User: The target is a DUF192 domain-containing protein from Hyphomicrobiales.

Target sequence: MLLLLMTVISSGNPVFANADEVRILTKGGEHVFRTTVADTDDRRARGLMFRRSMAADDSMLFDFRSEQPVFFWMKNTFVPLDMIFVKSDGAIAHIHHDAVPQSETIIPSGQPVRYVLEVVAGTARRLGLVTGDRIVHPVIKP

Starting nanobody, numbered sequentially along the chain: EVQLVESGGGVVQPGGSLRLSCVASRIGFIIYHDAWYRQTPGNQRDWLATITLFGTTYYADSVKGRFTVSRDNAKNTVYLQMNSLRPEDTALYYCRDTLNFYWGQGTLVTVSS

The two are predicted to dock like this:
């Protein structure tokens, strides 16, 4: 029955299953985070502002819809964050560690990128993330 | 509260040139990092070019070599010089403050013979 081959896709999934999760693929393994996608101007501008706390497996995935230089800050942002800058194909291009809460210092992507993944500060070091590691989510098309 | 204001759009023949300007509507507001986008009906806004406060520039492949972004900090103005215009460049053109996410209302560029 050809429909039974499709059951492999639906039988549970070590690969990404839904838009509420993002996966980070490293040499040390696959790491799953809950995520909210910010793909409008208002959502990107607000980001994680005013959040009083953030769980270690929470994240926000910013989608700028095309590769372009992006600029971030920690204005009105109380949770310290790592900012992971990601190319359109899902490859990590640059990591800004330990962004300082409430700082208005501008953090550039350094090169054109399409996505930014924000996670709790220290996460990138804890997972050993490096340039070239990959981010997987339905909005990211390798 | 702050608005960016684009100007310089108009009708031009293929192969022609236009220069767009972007200024802030509020006195005392400094345009920091600025980007140009364009939009055709039914489509999302496409990024074209960015210029930083310090003059570093970035271009989308679709316009590289034809468009030049520049700034005059004494006038608090950002420019987009568009050369070798094609009918495909017909769009509503926006400037945007990349830090505060302010948009202008856009200026229409029509390239037709």
């Amino acid at each position: 029955m050809l429909l039974l081959l499709m059951t492999v896709i639906s039988s549970g999934n070590p690969v990404f299953a839904n838009a509420d999760e993002v996966r980070i693929l490293t040499k040390g393994g696959e790491h799953v985070f809950r995520t909210t996608v910010a793909d409008t101007d208002d959502r990107r501008a607000r980001g994680l502002m005013f959040r009083r706390s953030m769980a270690a497996d929470d994240s926000m995935l910013f989608d700028f819809r095309s590769e372009q230089p992006v600029f971030f800050w920690m204005k009105n942002t109380f949770v310290p964050l790592d900012m992971i800058f990601v190319k359109s194909d899902g490859a990590i291009a640059h990591i800004h560690h330990d962004a300082v809460p409430q700082s208005e210092t501008i953090i550039p992507s350094g090169q054109p990128v399409r996505y930014v993944l924000e996670v709790v500060a220290g996460t990138a070091r804890r997972l050993g993330l490096v340039t070239g590691d990959r981010i997987v989510h339905p909005v990211i098309k390798p | 509260e702050v608005q960016l204001v684009e100007s310089g759009g108009g009708v031009v023949q293929p192969g022609g040139s236009l220069r767009l300007s972007c200024v802030a509507s509020r006195i005392g507001f400094i345009i920091y990092h600025d980007a140009w986008y364009r939009q055709t009906p039914g489509n999302q806004r496409d990024w074209l070019a960015t210029i930083t406060l310090f003059g570093t520039t970035y271009y989308a492949d679709s316009v590289k070599g034809r468009f030049t972004v520049s700034r005059d900090n004494a006038k608090n103005t950002v420019y987009l010089q568009m050369n070798s215009l094609r009918p495909e460049d017909t769009a509503l053109y926006y400037c945007r403050d990349t830090l505060n996410f302010y948009w202008g209302q856009g200026t229409l560029v029509t390239v037709s013979s």

Reply: All structures and binding outcomes here are computational predictions, and none has been measured.

User: The binder's T50, in CDR2, rests against the target's P69. What does T50L do?

Reply: This mutant ranks lower, so the starting design remains the parent sequence. No reliable binding pose emerges. Leucine may be too large for the space beside P69.

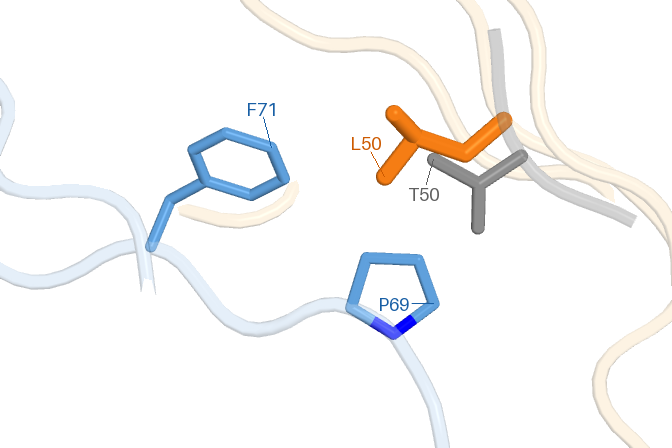
T50L near target P69 and F71, with the old side chain gray, the new one orange and target residues blue. In every panel, a dashed line is a polar contact in that particular model; the discussion ignores those that don't recur across predictions.

User: R96, in the binder's CDR3, forms a salt bridge with target D41. What about R96E?

Reply: The predicted effect is negative, and R96 stays. The complex cannot be modelled confidently, but reversing the charge would plausibly turn attraction to D41 into repulsion.

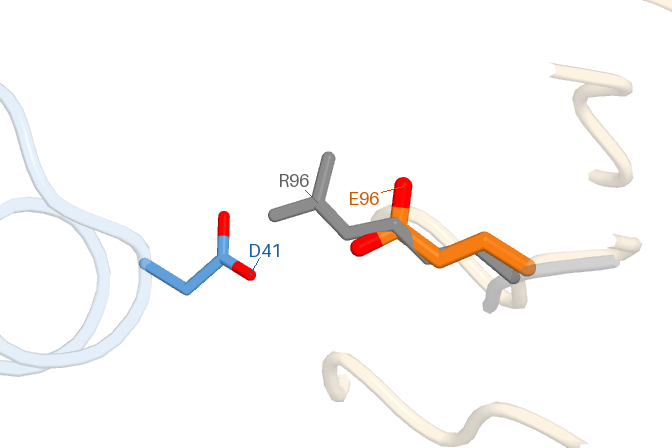
R96E beside target D41.

User: Binder Y32, in CDR1, touches target I106, while Y58, in CDR2, lies against target P69 and P112. How do Y32W and Y58H fare together?

Reply: They come out behind in the prediction, and both are dropped. With simultaneous mutations and an uncertain pose, neither can be singled out.

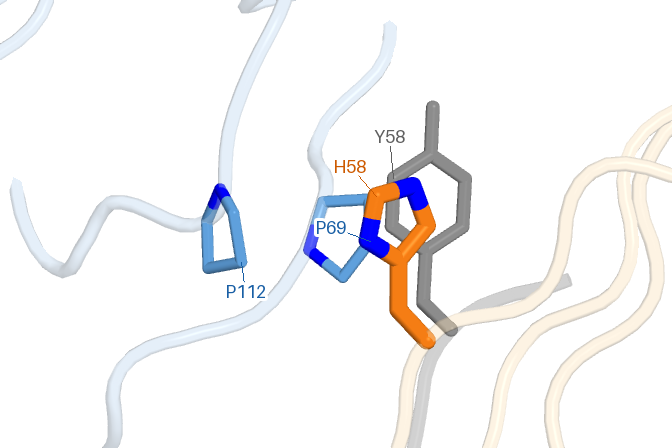
Y58H with target P69 and P112.

User: And Y58G alone, at that same contact with the two prolines?

Reply: It is inferior by the score, leaving the parent sequence unchanged. There is no dependable pose, though glycine presumably gives up the packing that tyrosine's ring provides.

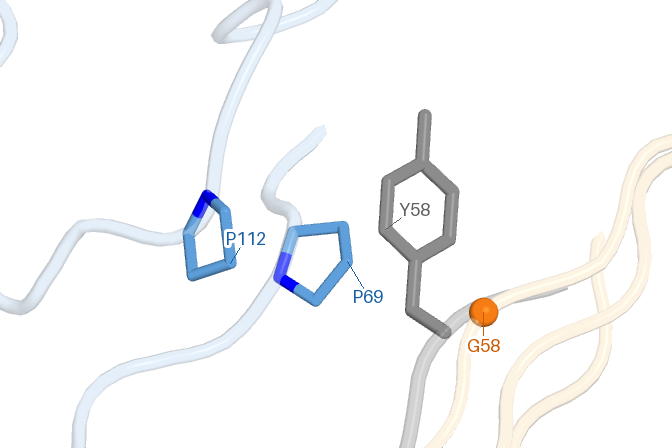
Y58G with target P69 and P112.

User: What if Y58W replaces the tyrosine on those prolines?

Reply: That is a predicted gain, and Y58W enters the parent sequence. Tryptophan still lies against target P69 and P112. Aromatic faces pack well on proline rings, and the broader indole probably covers them better.

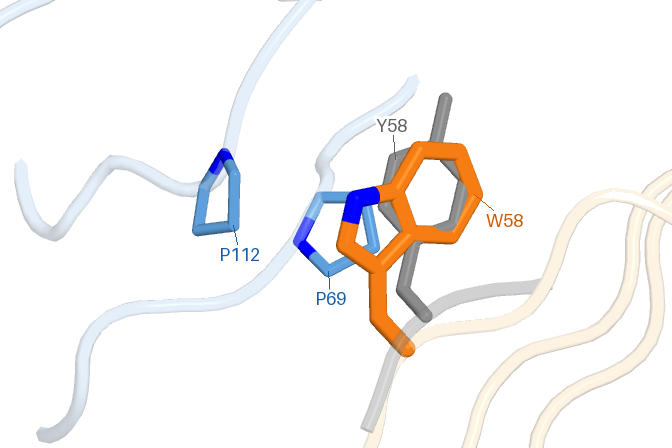
Y58W with target P69 and P112.

User: In CDR3, T98 contacts target F71 and F101 contacts target A45. What happens with T98Q and F101Y?

Reply: The mutant ranks higher, and both mutations carry forward. Q98 keeps the F71 contact and hydrogen-bonds to the backbone of target P69, while Y101 reaches target D41 and R44 as well as A45. These additions may outweigh a newly close approach between two positive charges, binder R96 and target R44. The two mutations' contributions cannot be separated.

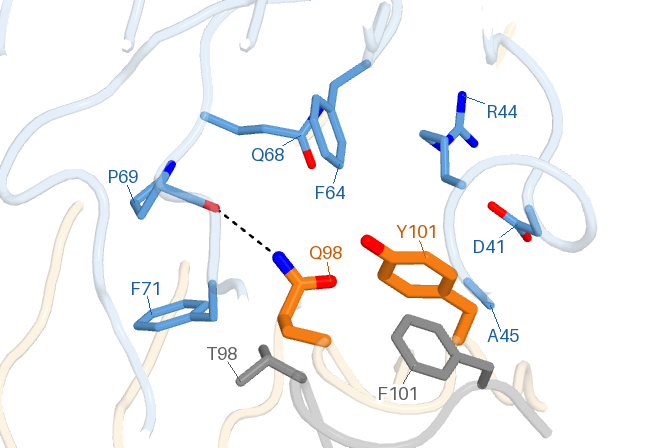
T98Q and F101Y among target residues including D41, R44, A45, P69 and F71.

User: Binder T50 now touches both P69 and F71 on the target. How does T50M do?

Reply: It brings a large predicted loss, so T50 stays. No trustworthy pose results. Since leucine also loses here, the site probably has room for only a short side chain.

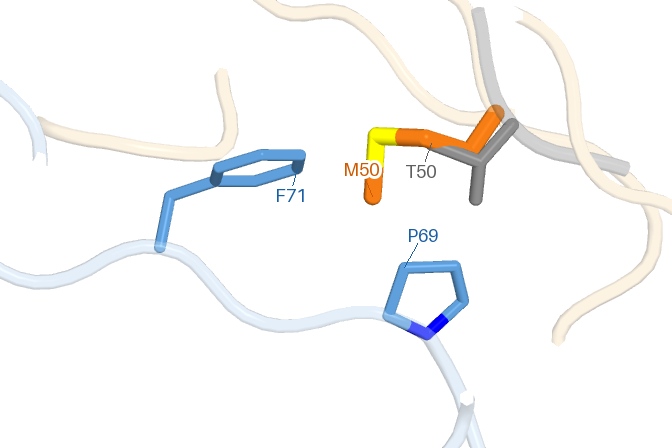
T50M beside target P69 and F71.

User: Binder Y101 sits against target D41, R44 and A45. What about Y101W?

Reply: The two rank about level, and the parent sequence keeps Y101. Tryptophan retains only the A45 contact, and binder Y37 loses its hydrogen bond to target Q68. However, binder R96 is no longer close to target R44, so reduced repulsion may offset those losses.

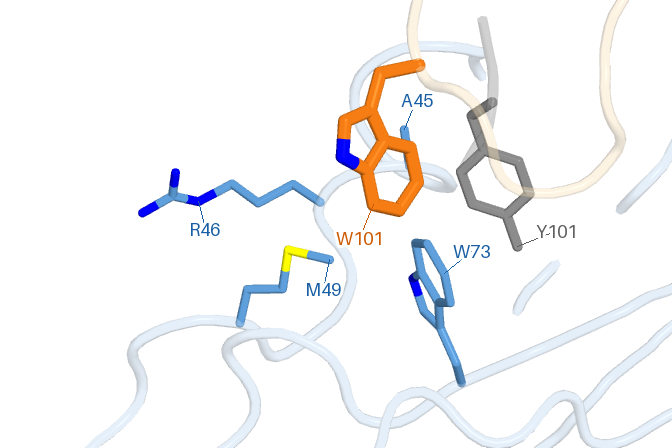
Y101W, with the old binder overlaid on the new pose, near target A45, R46, M49 and W73.

User: H33, in the binder's CDR1, meets target F71 and I106. What does H33W do?

Reply: It ranks far lower and is discarded. The binder's placement becomes uncertain, perhaps because the bulky indole cannot fit where histidine does.

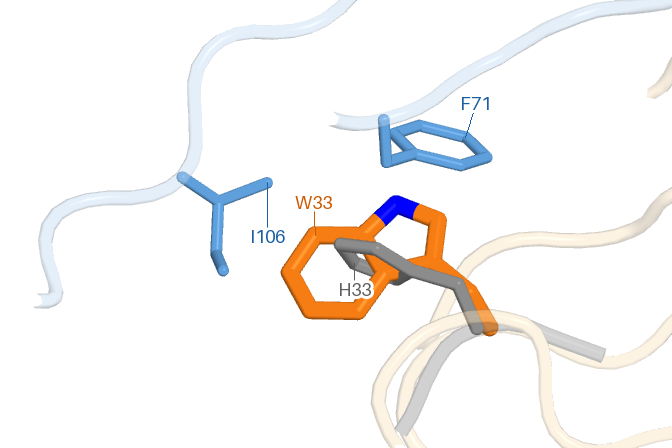
H33W beside target F71 and I106.

User: N100, in CDR3, only grazes target W73. How about N100Y?

Reply: This mutant is superior by the score and becomes the parent sequence. Y100 settles against W73, suggesting that an aromatic ring uses the tryptophan's flat surface better than a small polar amide does.

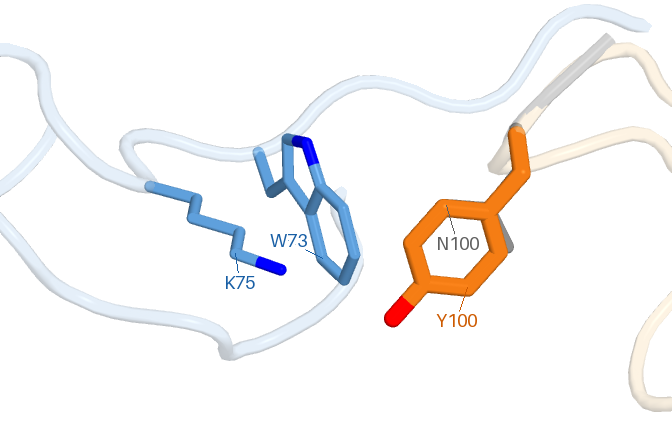
N100Y with target W73 and K75.

User: Binder R96 pairs with target D41 near R44, L99 touches target I106, and Y100 lies on target W73. What comes of combining R96Y, L99F and Y100G?

Reply: The predicted effect is strongly negative, and none is kept. No pose is reliable enough to inspect. Removing both the salt-bridging charge and the ring facing W73 is a plausible cause, but the individual effects are unresolved.

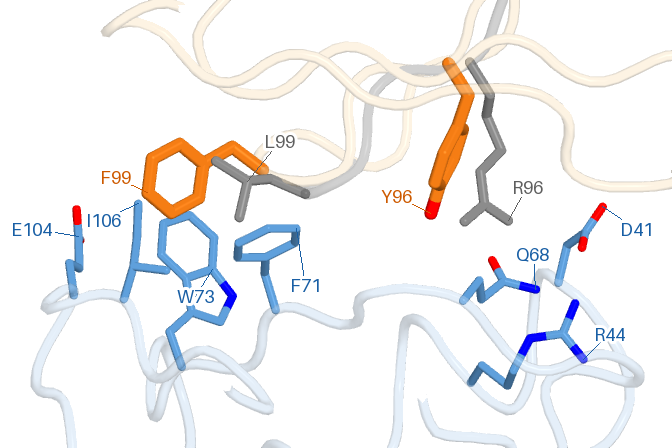
R96Y and L99F among target residues including D41, R44, F71, W73 and I106.

User: Starting from those same contacts, what about R96G, L99F and Y100S?

Reply: This mutant comes out far behind in the prediction, so the parent sequence stands. The binder shifts, placing F99 against target R44, A45, F64, F71 and F72, while G96 and S100 make no lasting contact. Binder R45 forms a salt bridge with target D41 and a backbone hydrogen bond to target R65, which also pairs with binder D46.

Meanwhile, binder Y37 loses its hydrogen bond to target Q68, and Y101 leaves target D41 and R44. The new contacts apparently cannot make up for the original arrangement.

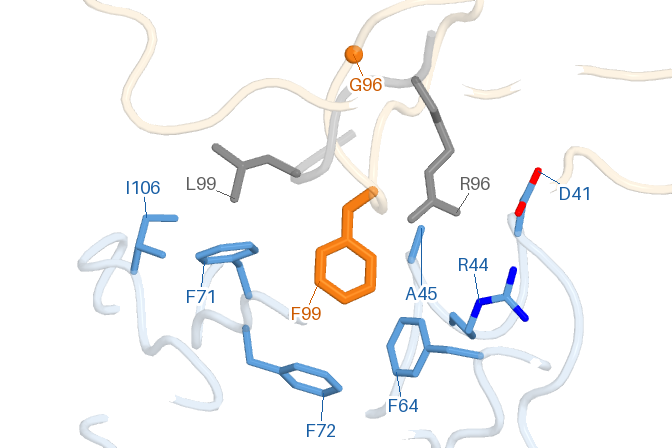
R96G and L99F among target residues including D41, R44, A45, F64, F71 and F72.

User: Binder Y32 now just brushes target I106. What is the effect of Y32R?

Reply: It is a large predicted gain, and R32 joins the parent sequence. The arginine only skims target W73, while binder Y101 picks up a contact with target F64. A subtle repositioning may help, but these contacts do not explain the size of the gain.

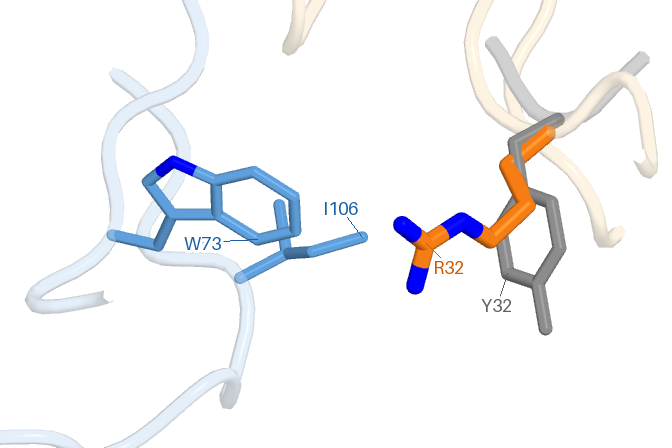
Y32R with target W73 and I106.

User: Binder I31 has no consistent target contact, and H33 rests on target F71 and I106. How do I31L and H33P fare?

Reply: The pair is far inferior by the score and is not adopted. Neither new residue steadily touches the target. Binder Q98 regains its hydrogen bond to the backbone of target P69, but W58 loses a contact with target F71 and Y100 loses a hydrogen bond to target K75. A change in CDR1's shape may disturb the neighbouring loops.

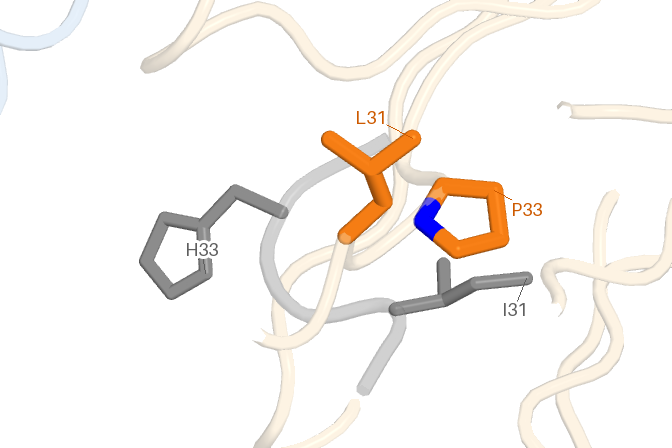
I31L and H33P, with the old binder overlaid on the new pose and no target residue near enough to draw.

User: What about H33P with D34V and F54D? Binder H33 touches target F71 and I106, whereas D34 in CDR1 and F54 in CDR2 make no stable contact.

Reply: The combination comes out ahead in the prediction, and all three are kept. P33 rests against F71, while V34 and D54 have no regular partner on the target. H33P thus appears in both a losing and a winning mutant, which suggests that the accompanying mutations matter, perhaps through loop shape. The contacts alone do not account for the gain.

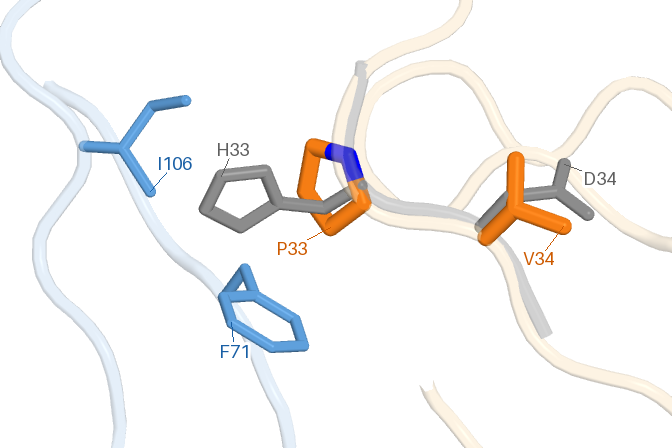
H33P and D34V with target F71 and I106.

User: Which design ranks highest overall, and what does this target want from a binder?

Reply: That last mutant does, carrying Y32R, H33P, D34V, F54D, Y58W, T98Q, N100Y and F101Y. It ranks far above the starting design, and its interface is predicted with confidence.

Final sequence: EVQLVESGGGVVQPGGSLRLSCVASRIGFIIRPVAWYRQTPGNQRDWLATITLDGTTWYADSVKGRFTVSRDNAKNTVYLQMNSLRPEDTALYYCRDQLYYYWGQGTLVTVSS

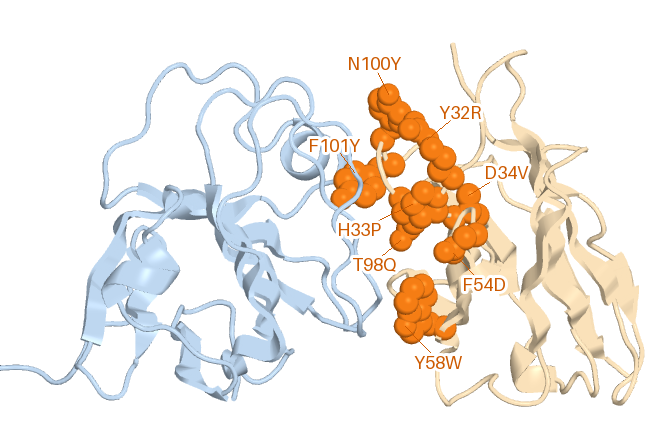
The whole final complex, with the target pale blue, the binder pale orange and side chains that differ from the start as orange spheres.

The predictions favor aromatic and nonpolar packing on the target's loops. Binder W58 covers target P69 and F71, Y100 lies on W73 and hydrogen-bonds to K75, and L99 touches F71, W73 and I106. Binder P33, T50, T52 and Q98 also gather around F71. From the framework, Y37 hydrogen-bonds to target Q68, and W47 lies against Q68 and P69.

At the target's helix, they favor a positive charge at binder position 96 to pair with D41, which also accepts a hydrogen bond from binder W103. An aromatic residue at 101 sits against target A45, with tyrosine and tryptophan ranking alike. Arginine is strongly favored over tyrosine at binder position 32, for unclear reasons.

The predictions disfavor longer side chains at binder position 50, tryptophan at 33, glycine at 58, a negative charge at 96, and combinations that remove both R96 and Y100. Larger rings are favored at 58 and 100, while compact residues appear to suit 50 and 33, with proline at 33 supported only alongside V34 and D54.